Reading a minibinder interface on an Aha1 family protein

The surface covered by this binder is a patch of beta strands and neighbouring loops, where leucine, isoleucine and tyrosine side chains lie beside several charged residues. It belongs to an Activator of Hsp90 ATPase 1 family protein from Nostocales. All structures and binding outcomes here are computed predictions, not measurements.

Target sequence: MDLTELKWTKNINHQGDDKYWADQDVDPDLKIFRLHWKKEEYEENALKPKEGQLIILRQRAKTTHIVKLLNNTLYKELYDTEFNIYRLVQVVWMADYWGVPPDQDILFGYHVHLEGGKVMELETLPTFKNHWNNRGGLAGFQQHILKVLKLG

Starting binder, 90 residues: SNMTRDEIVMEIVMNMIELYRKAGDNESLFKEIKRAIRENADRMDIDDLKLLIKIVKIMLKKVKNEKLRERFEEIKELLEEFLEKKEKKQ

This is the structural model for those sequences.
């Protein structure tokens, strides 16, 4: 698996109930789904990842998906929810046991304190830089993900 | 008055996904996808057509049913025809 374009992280939430996992029921063969952001507040942010780049998705202190952007277009749903703008993504990796998905701290290598639904560039995060700059930087992190998730 | 460009593109995407999931012979859905592409080609831009082609290519890599493969090949050819026409006008 090639994680060279894994440059982003984002928190996600189940829109109906925070006891459930968001995007658990992605089609197992196609693995395409809509990754949502909050309306109006996040349009500029949602456009930052470019086609082909990867995002590691977190929810409830776990890591549940790594996804690839399918194009550069931001789409909007007509019938408005709070989270009505989205990008189309394809799953590169997804948790296979949803009783206990991988802990985000294990995947990041440090205790993660990231709030909100914005996509964040890994290399710009102070806590990421503090941990990974002396451990191979972004490439070191990408290698660690391959090892922890047994994708190498 | 009815559907925005984004909604047209997403309806075609969702119908292609549904055709893929049926795995069998759904002639009416196949014809509807082609009709929607033809009728809305002028409203979709180059990036829209490229997305649709990318999704069809993903489906073609995974599809096992020969008849369904033939249908997605036909959809891909139709999309490529409209993409070529739009690129010539630029």
């Amino acid at each position: 698996m090639d994680l060279t374009e894994l440059k982003w992280t984002k928190n996600i939430n189940h829109q109906g109930d925070d006891k459930y996992w968001a995007d658990q029921d992605v089609d197992p063969d196609l693995k395409i789904f809509r990754l949502h952001w909050k309306k109006e507040e996040y349009e500029e942010n949602a456009l930052k990842p470019k086609e082909g780049q990867l995002i590691i998705l977190r929810q409830r202190a776990k890591t549940t998906h790594i996804v690839k952007l399918l194009n550069n277009t931001l789409y909007k749903e007509l019938y408005d929810t709070e989270f009505n703008i989205y990008r189309l993504v394809q799953v590169v990796w997804m948790a296979d046991y949803w009783g206990v998905p991988p802990d985000q701290d294990i995947l990041f290598g440090y205790h993660v304190h990231l709030e909100g639904g914005k996509v964040m560039e890994l290399e710009t995060l102070p806590t990421f830089k503090n941990h990974w700059n002396n451990r191979g930087g972004l490439a070191g992190f990408q290698q660690h993900i391959l090892k922890v998730l047994k994708l190498g | 008055s009815n559907m925005t460009r984004d909604e047209i593109v997403m309806e075609i995407v969702m119908n292609m996904i549904e055709l893929y999931r049926k795995a069998g012979d759904n002639e009416s859905l196949f014809k509807e996808i082609k009709r929607a592409i033809r009728e809305n080609a002028d409203r979709m831009d180059i990036d829209d057509l490229k997305l649709l082609i990318k999704i069809v290519k993903i489906m073609l890599k995974k599809v096992k049913n020969e008849k369904l493969r033939e249908r997605f090949e036909e959809i891909k050819e139709l999309l490529e025809e409209f993409l070529e026409k739009k690129e010539k006008k630029q």

The binder meets the target mainly through helices 1 and 3 and the loop after helix 3. Each mutant is compared with the parent sequence, meaning the best design so far. Swaps always refer to the binder.

Problem. What does D6E+I17A, in helix 1, do to the starting design?

Solution. Computed binding goes down. Glu6 still lies against target Tyr75, and Ala17 against target Leu30, but binder Tyr20 loses Leu30 and binder Leu51 trades target Asn71 for Leu70. Thinner cover over Leu30 may be the cost, though neither swap is isolated.

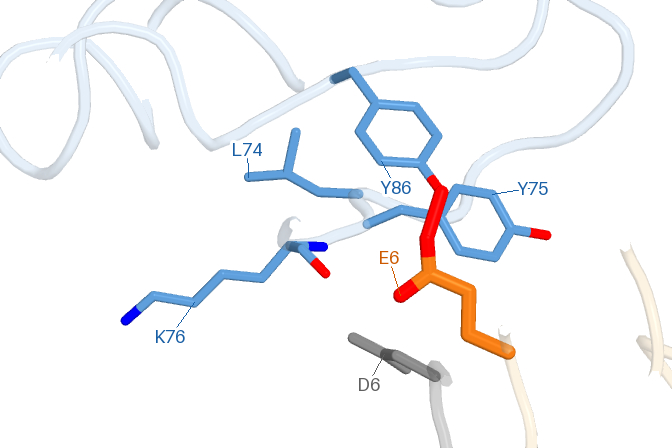
D6E near target Tyr75, with the old side chain gray, the new one orange and target residues blue. These views use one predicted model apiece and draw its polar contacts as dashes; some don't hold up in repeat predictions, and the text doesn't count them.

Problem. How does R21N+I58V+M59H, spanning helices 1 and 3, fare?

Solution. It underperforms badly in silico, with no reliable bound arrangement. In the parent, Arg21 forms a salt bridge with target Asp27, Met59 rests on target Leu30, and Ile58 grazes the nonpolar patch around it. Losing a charge while shrinking one hydrophobic side chain and making another polar may be too much together.

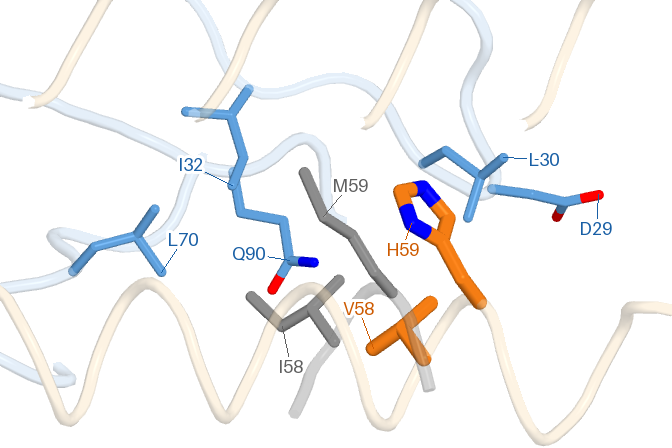
I58V and M59H with target Leu30, Ile32 and Leu70.

Problem. What if L51W+K62F puts aromatic rings in helix 3 and the following loop?

Solution. Computed binding goes down sharply, and the binder cannot be placed with confidence. Leu51 had nestled against target Asn71, Tyr75 and Leu88, where tryptophan may be too bulky. Lys62 had hydrogen-bonded to the backbone of target Asp29, which a phenylalanine side chain cannot do.

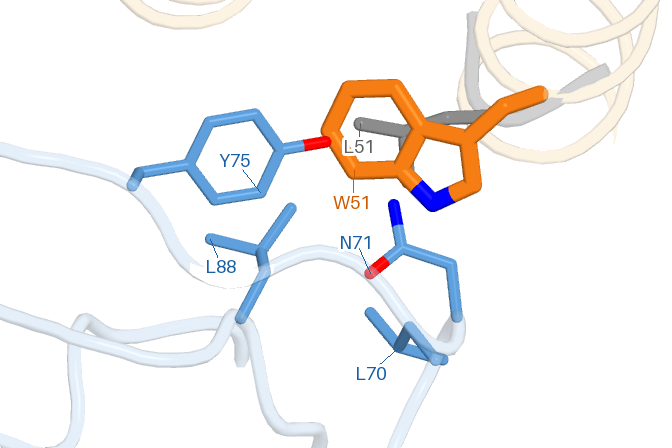
L51W with target Leu70, Asn71, Tyr75 and Leu88.

Problem. What follows from D6L, in helix 1?

Solution. The mutant outperforms the start in silico. Asp6 touched only target Tyr75, whereas Leu6 also reaches target Thr73, and binder Leu51 gains target Leu70. A branched nonpolar side chain plausibly suits the tyrosine ring and threonine methyl group. This becomes the parent sequence.

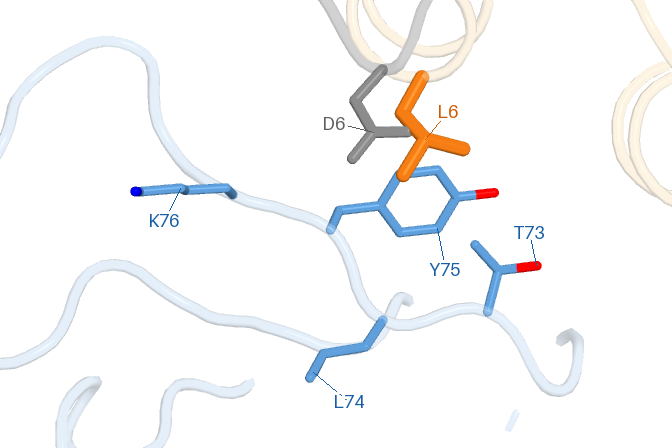
D6L beside target Thr73 and Tyr75.

Problem. How does L6D+I8L, both in helix 1, compare?

Solution. Computed binding goes down. Asp6 gives up target Thr73, and binder Ile58 loses target Ile32. Position 8 has no lasting target contact with either residue, so reversing the previous swap is the likelier cause.

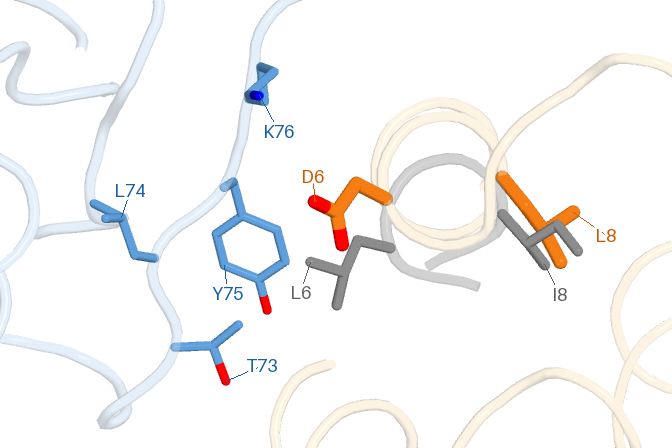
L6D and I8L, shown with target Thr73 and Tyr75.

Problem. What about M59I+V63P, in helix 3 and the loop beyond it?

Solution. Computed binding goes up, and both swaps are carried forward. Ile59 sits on target Leu30 as methionine did, and position 63 stays off the target. Binder Arg21 actually loses its salt bridge to target Asp27, and binder Lys62 its hold on target Asp29. The contacts do not explain the gain; proline might stiffen the loop.

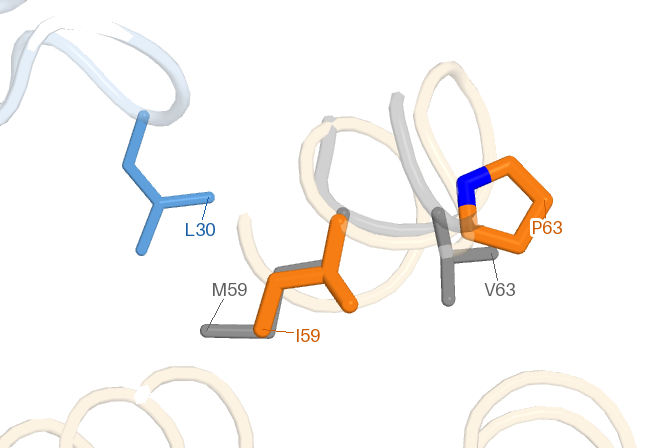
M59I and V63P with target Leu30.

Problem. Does I37V, in helix 2, make a difference?

Solution. Computed binding holds about level. Neither side chain keeps contact with the target, and the fold apparently tolerates losing a methyl group here. The parent sequence stays.

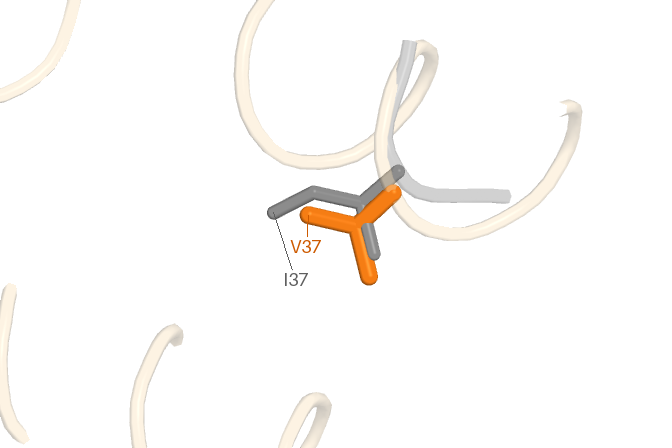
I37V, with no target residue near enough to draw.

Problem. What does Y20R do, where helix 1 meets an acidic target loop?

Solution. It underperforms in silico. Tyr20 lay against target Asp29 and Leu30. Arg20 forms salt bridges with target Asp27 and Asp29 but leaves Leu30. Exposed charge pairs compete with water, and these seem not to repay the lost nonpolar contact.

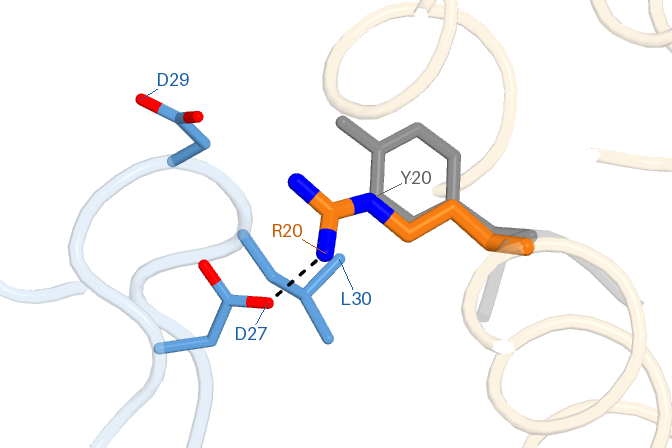
Y20R with target Asp27, Asp29 and Leu30.

Problem. How does Y20L+K54I, in helices 1 and 3, turn out?

Solution. Computed binding goes down steeply, leaving no trustworthy model of the complex. Besides the ring of Tyr20, the mutant removes Lys54, which paired with target Glu51 and hydrogen-bonded to the backbone of target Leu70. Isoleucine can do neither, but either swap could be responsible.

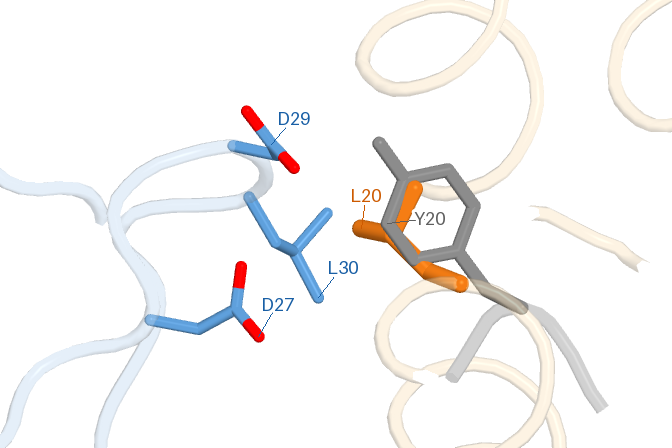
Y20L with target Asp27, Asp29 and Leu30.

Problem. What comes of F82L, in helix 4?

Solution. The mutant roughly matches the parent in silico and is not kept. Position 82 has no steady target contact before or after. Binder Lys62 regains its hydrogen bond to the backbone of target Asp29, without evident benefit.

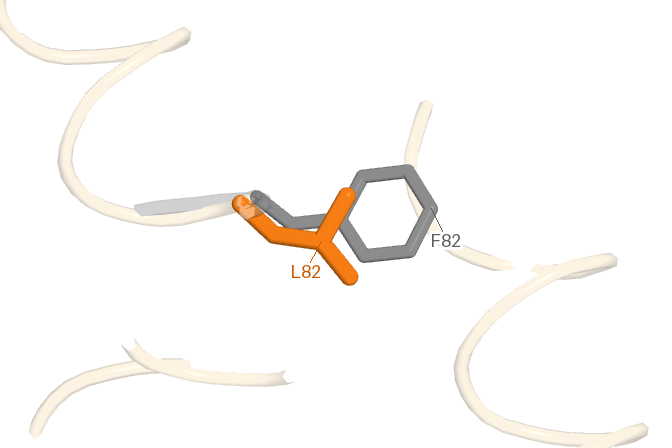
F82L, with no target residue within drawing range.

Problem. What happens to helix 1 under L6D+V13I+Y20F?

Solution. Computed binding goes down a long way. Asp6 loses target Thr73, Ile13 only brushes target Leu88 as valine did, and Phe20 keeps tyrosine's contacts with target Asp29 and Leu30. So little visible change does not account for so large a fall.

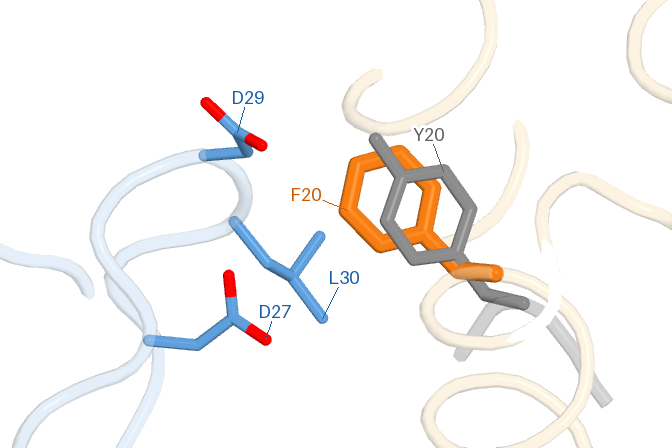
Y20F with target Asp27, Asp29 and Leu30.

Problem. And L6M+E7W+I17D, along the same helix?

Solution. This mutant underperforms by a wide margin in silico. Met6 keeps target Tyr75 but misses Thr73, while Trp7 touches target Leu78 as glutamate did. Asp17 puts a negative charge against target Leu30 and close to target Asp27, a plausible source of repulsion. Binder Lys64 gains a salt bridge to target Asp29, but binder Leu51 and Ile58 lose target Asn71 and Ile32, respectively.

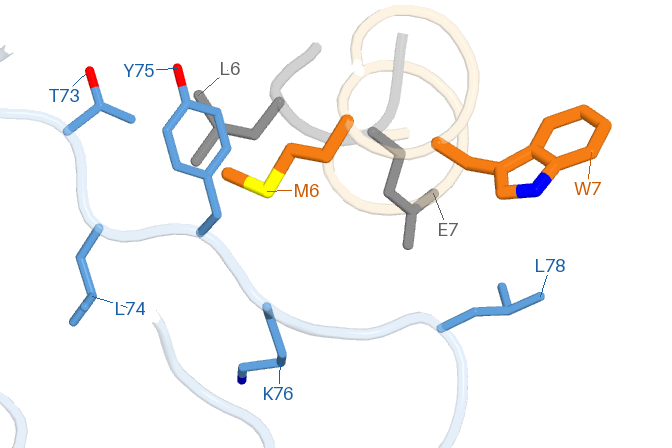
L6M and E7W with target Thr73, Tyr75 and Leu78.

Problem. Where does L6D+K64L, in helix 1 and the loop after helix 3, leave the design?

Solution. Computed binding goes down. Asp6 exchanges target Thr73 for a hydrogen bond to the backbone of target Lys76, and Leu64 drops lysine's faint contact with target Asp29. Binder Tyr20 and Lys62 gain hydrogen bonds to Asp29, yet binder Ile55 and Ile58 both leave target Ile32. Again, polar gains seem not to offset lost packing.

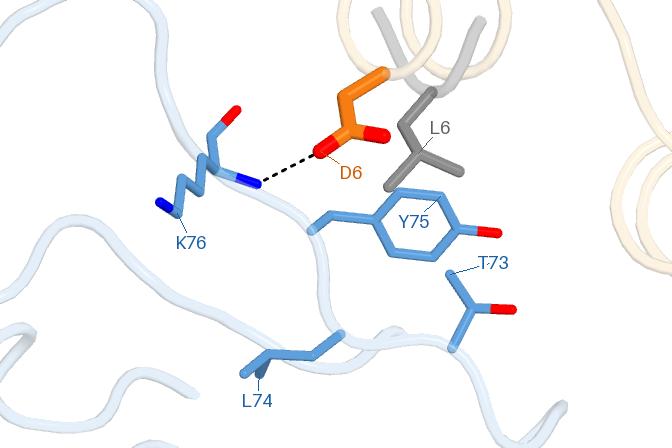
L6D with target Thr73, Tyr75 and Lys76.

Problem. Can L51I+I55L+I59F tell us whether shape matters in helix 3?

Solution. The mutant underperforms heavily in silico, although every swap stays hydrophobic. Ile51 keeps target Leu70 and Asn71 but loses Leu88. Leu55 still meets target Ile32, and Phe59 target Leu30. Branching and bulk probably matter, though the responsible position is unresolved.

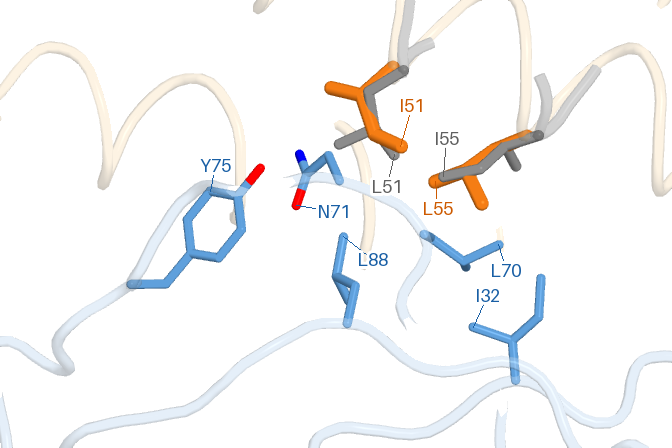
L51I and I55L with target Ile32, Leu70, Asn71 and Leu88.

Problem. What is the effect of Y20F+E32N+K62H, in helix 1, helix 2 and the loop after helix 3?

Solution. Computed binding goes up, making this the parent sequence. Phe20 preserves the contacts with target Asp29 and Leu30, binder position 32 remains off the interface, and binder Ile55 loses target Ile32. Where Lys62 had only skimmed Asp29, His62 rests against it and hydrogen-bonds to its backbone. That may help, but the credit cannot be divided, and Y20F also appeared in a much poorer mutant.

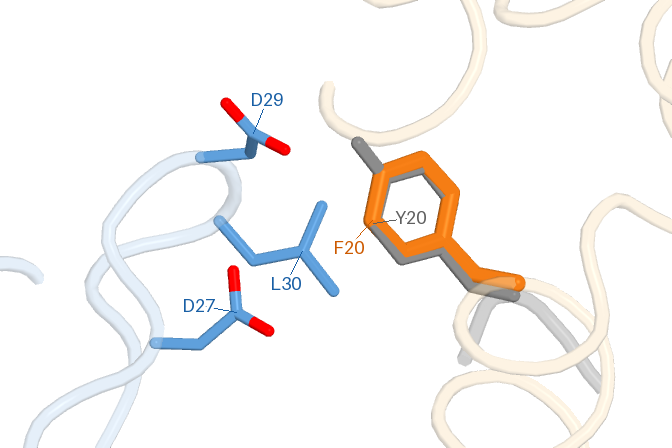
Y20F beside target Asp27, Asp29 and Leu30.

Problem. What does L52F, in helix 3, bring?

Solution. Computed binding goes down severely, although neither residue holds a target contact. Binder Leu6 loses target Thr73, while binder Val9 gains target Tyr75. The larger ring may disturb the binder's own packing and shift helix 1.

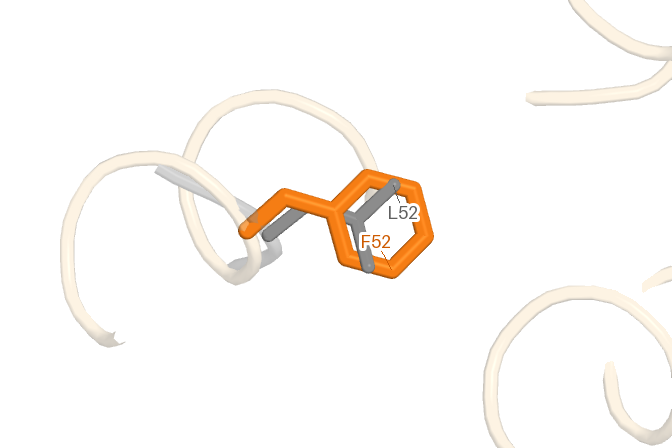
L52F, with no target residue close enough to show.

Problem. How does R5K+L6D+K89Q, in helices 1 and 4, perform?

Solution. Computed binding is essentially unchanged, so the parent stays. Positions 5 and 89 make no steady target contact. Asp6 again loses target Thr73, and binder Met10 loses target Leu88. The contacts do not explain this tolerance, which suggests that leucine's advantage at position 6 depends on the surrounding sequence.

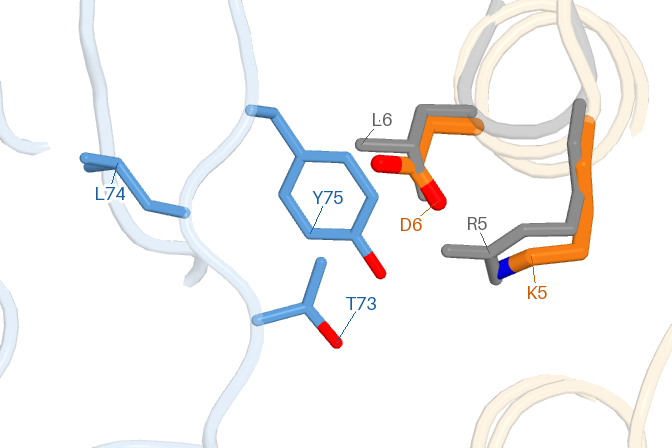
L6D and R5K with target Thr73, Leu74 and Tyr75.

The best design overall carries D6L+Y20F+E32N+M59I+K62H+V63P. It far outperforms the start in silico, and its interface is predicted with confidence.

Final sequence: SNMTRLEIVMEIVMNMIELFRKAGDNESLFKNIKRAIRENADRMDIDDLKLLIKIVKIILKHPKNEKLRERFEEIKELLEEFLEKKEKKQ

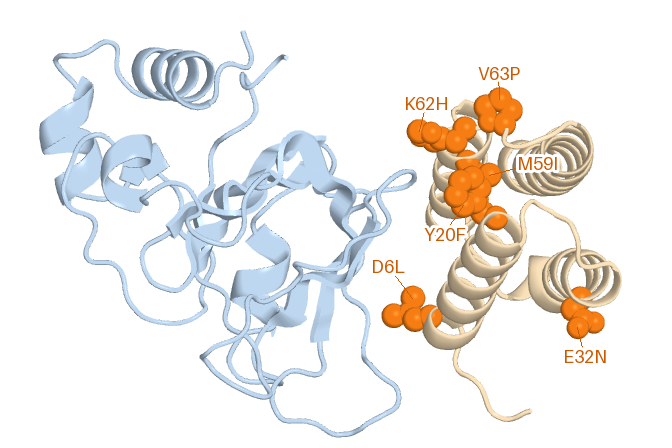
The final complex, with the target pale blue, the binder pale orange and side chains that differ from the start as orange spheres.

What, then, does this target want? The predictions favor well-fitted nonpolar cover. Binder Ile17, Phe20, Ile58 and Ile59 gather around target Leu30, with Ile58 also reaching target Ile32. Binder Met10 and Leu51 share target Leu88, and Met10 also meets target Tyr75 and Tyr86. Leucine is the preferred residue at binder position 6, spanning target Thr73 and Tyr75, though its advantage varies. Binder Glu7 and Met14 add packing against target Leu78 and Arg34, respectively.

The favored design places its polar groups precisely: binder Lys54 at target Glu51 and the Leu70 backbone, and binder His62 at the backbone of target Asp29. Neither was tested alone, nor was the proline retained at binder position 63.

The predictions argue against trading the ring at binder position 20 for arginine and against enlarging binder Leu52 to phenylalanine. Less certainly, because these swaps came with others, they discourage a small or acidic residue at position 17, replacing Lys54, and reshaping Leu51 or its hydrophobic neighbours at 55 and 58. Extra salt bridges and hydrogen bonds did not raise computed binding when they came with a loss of packing on target Leu30 or Ile32 and no new ring against target Asp29.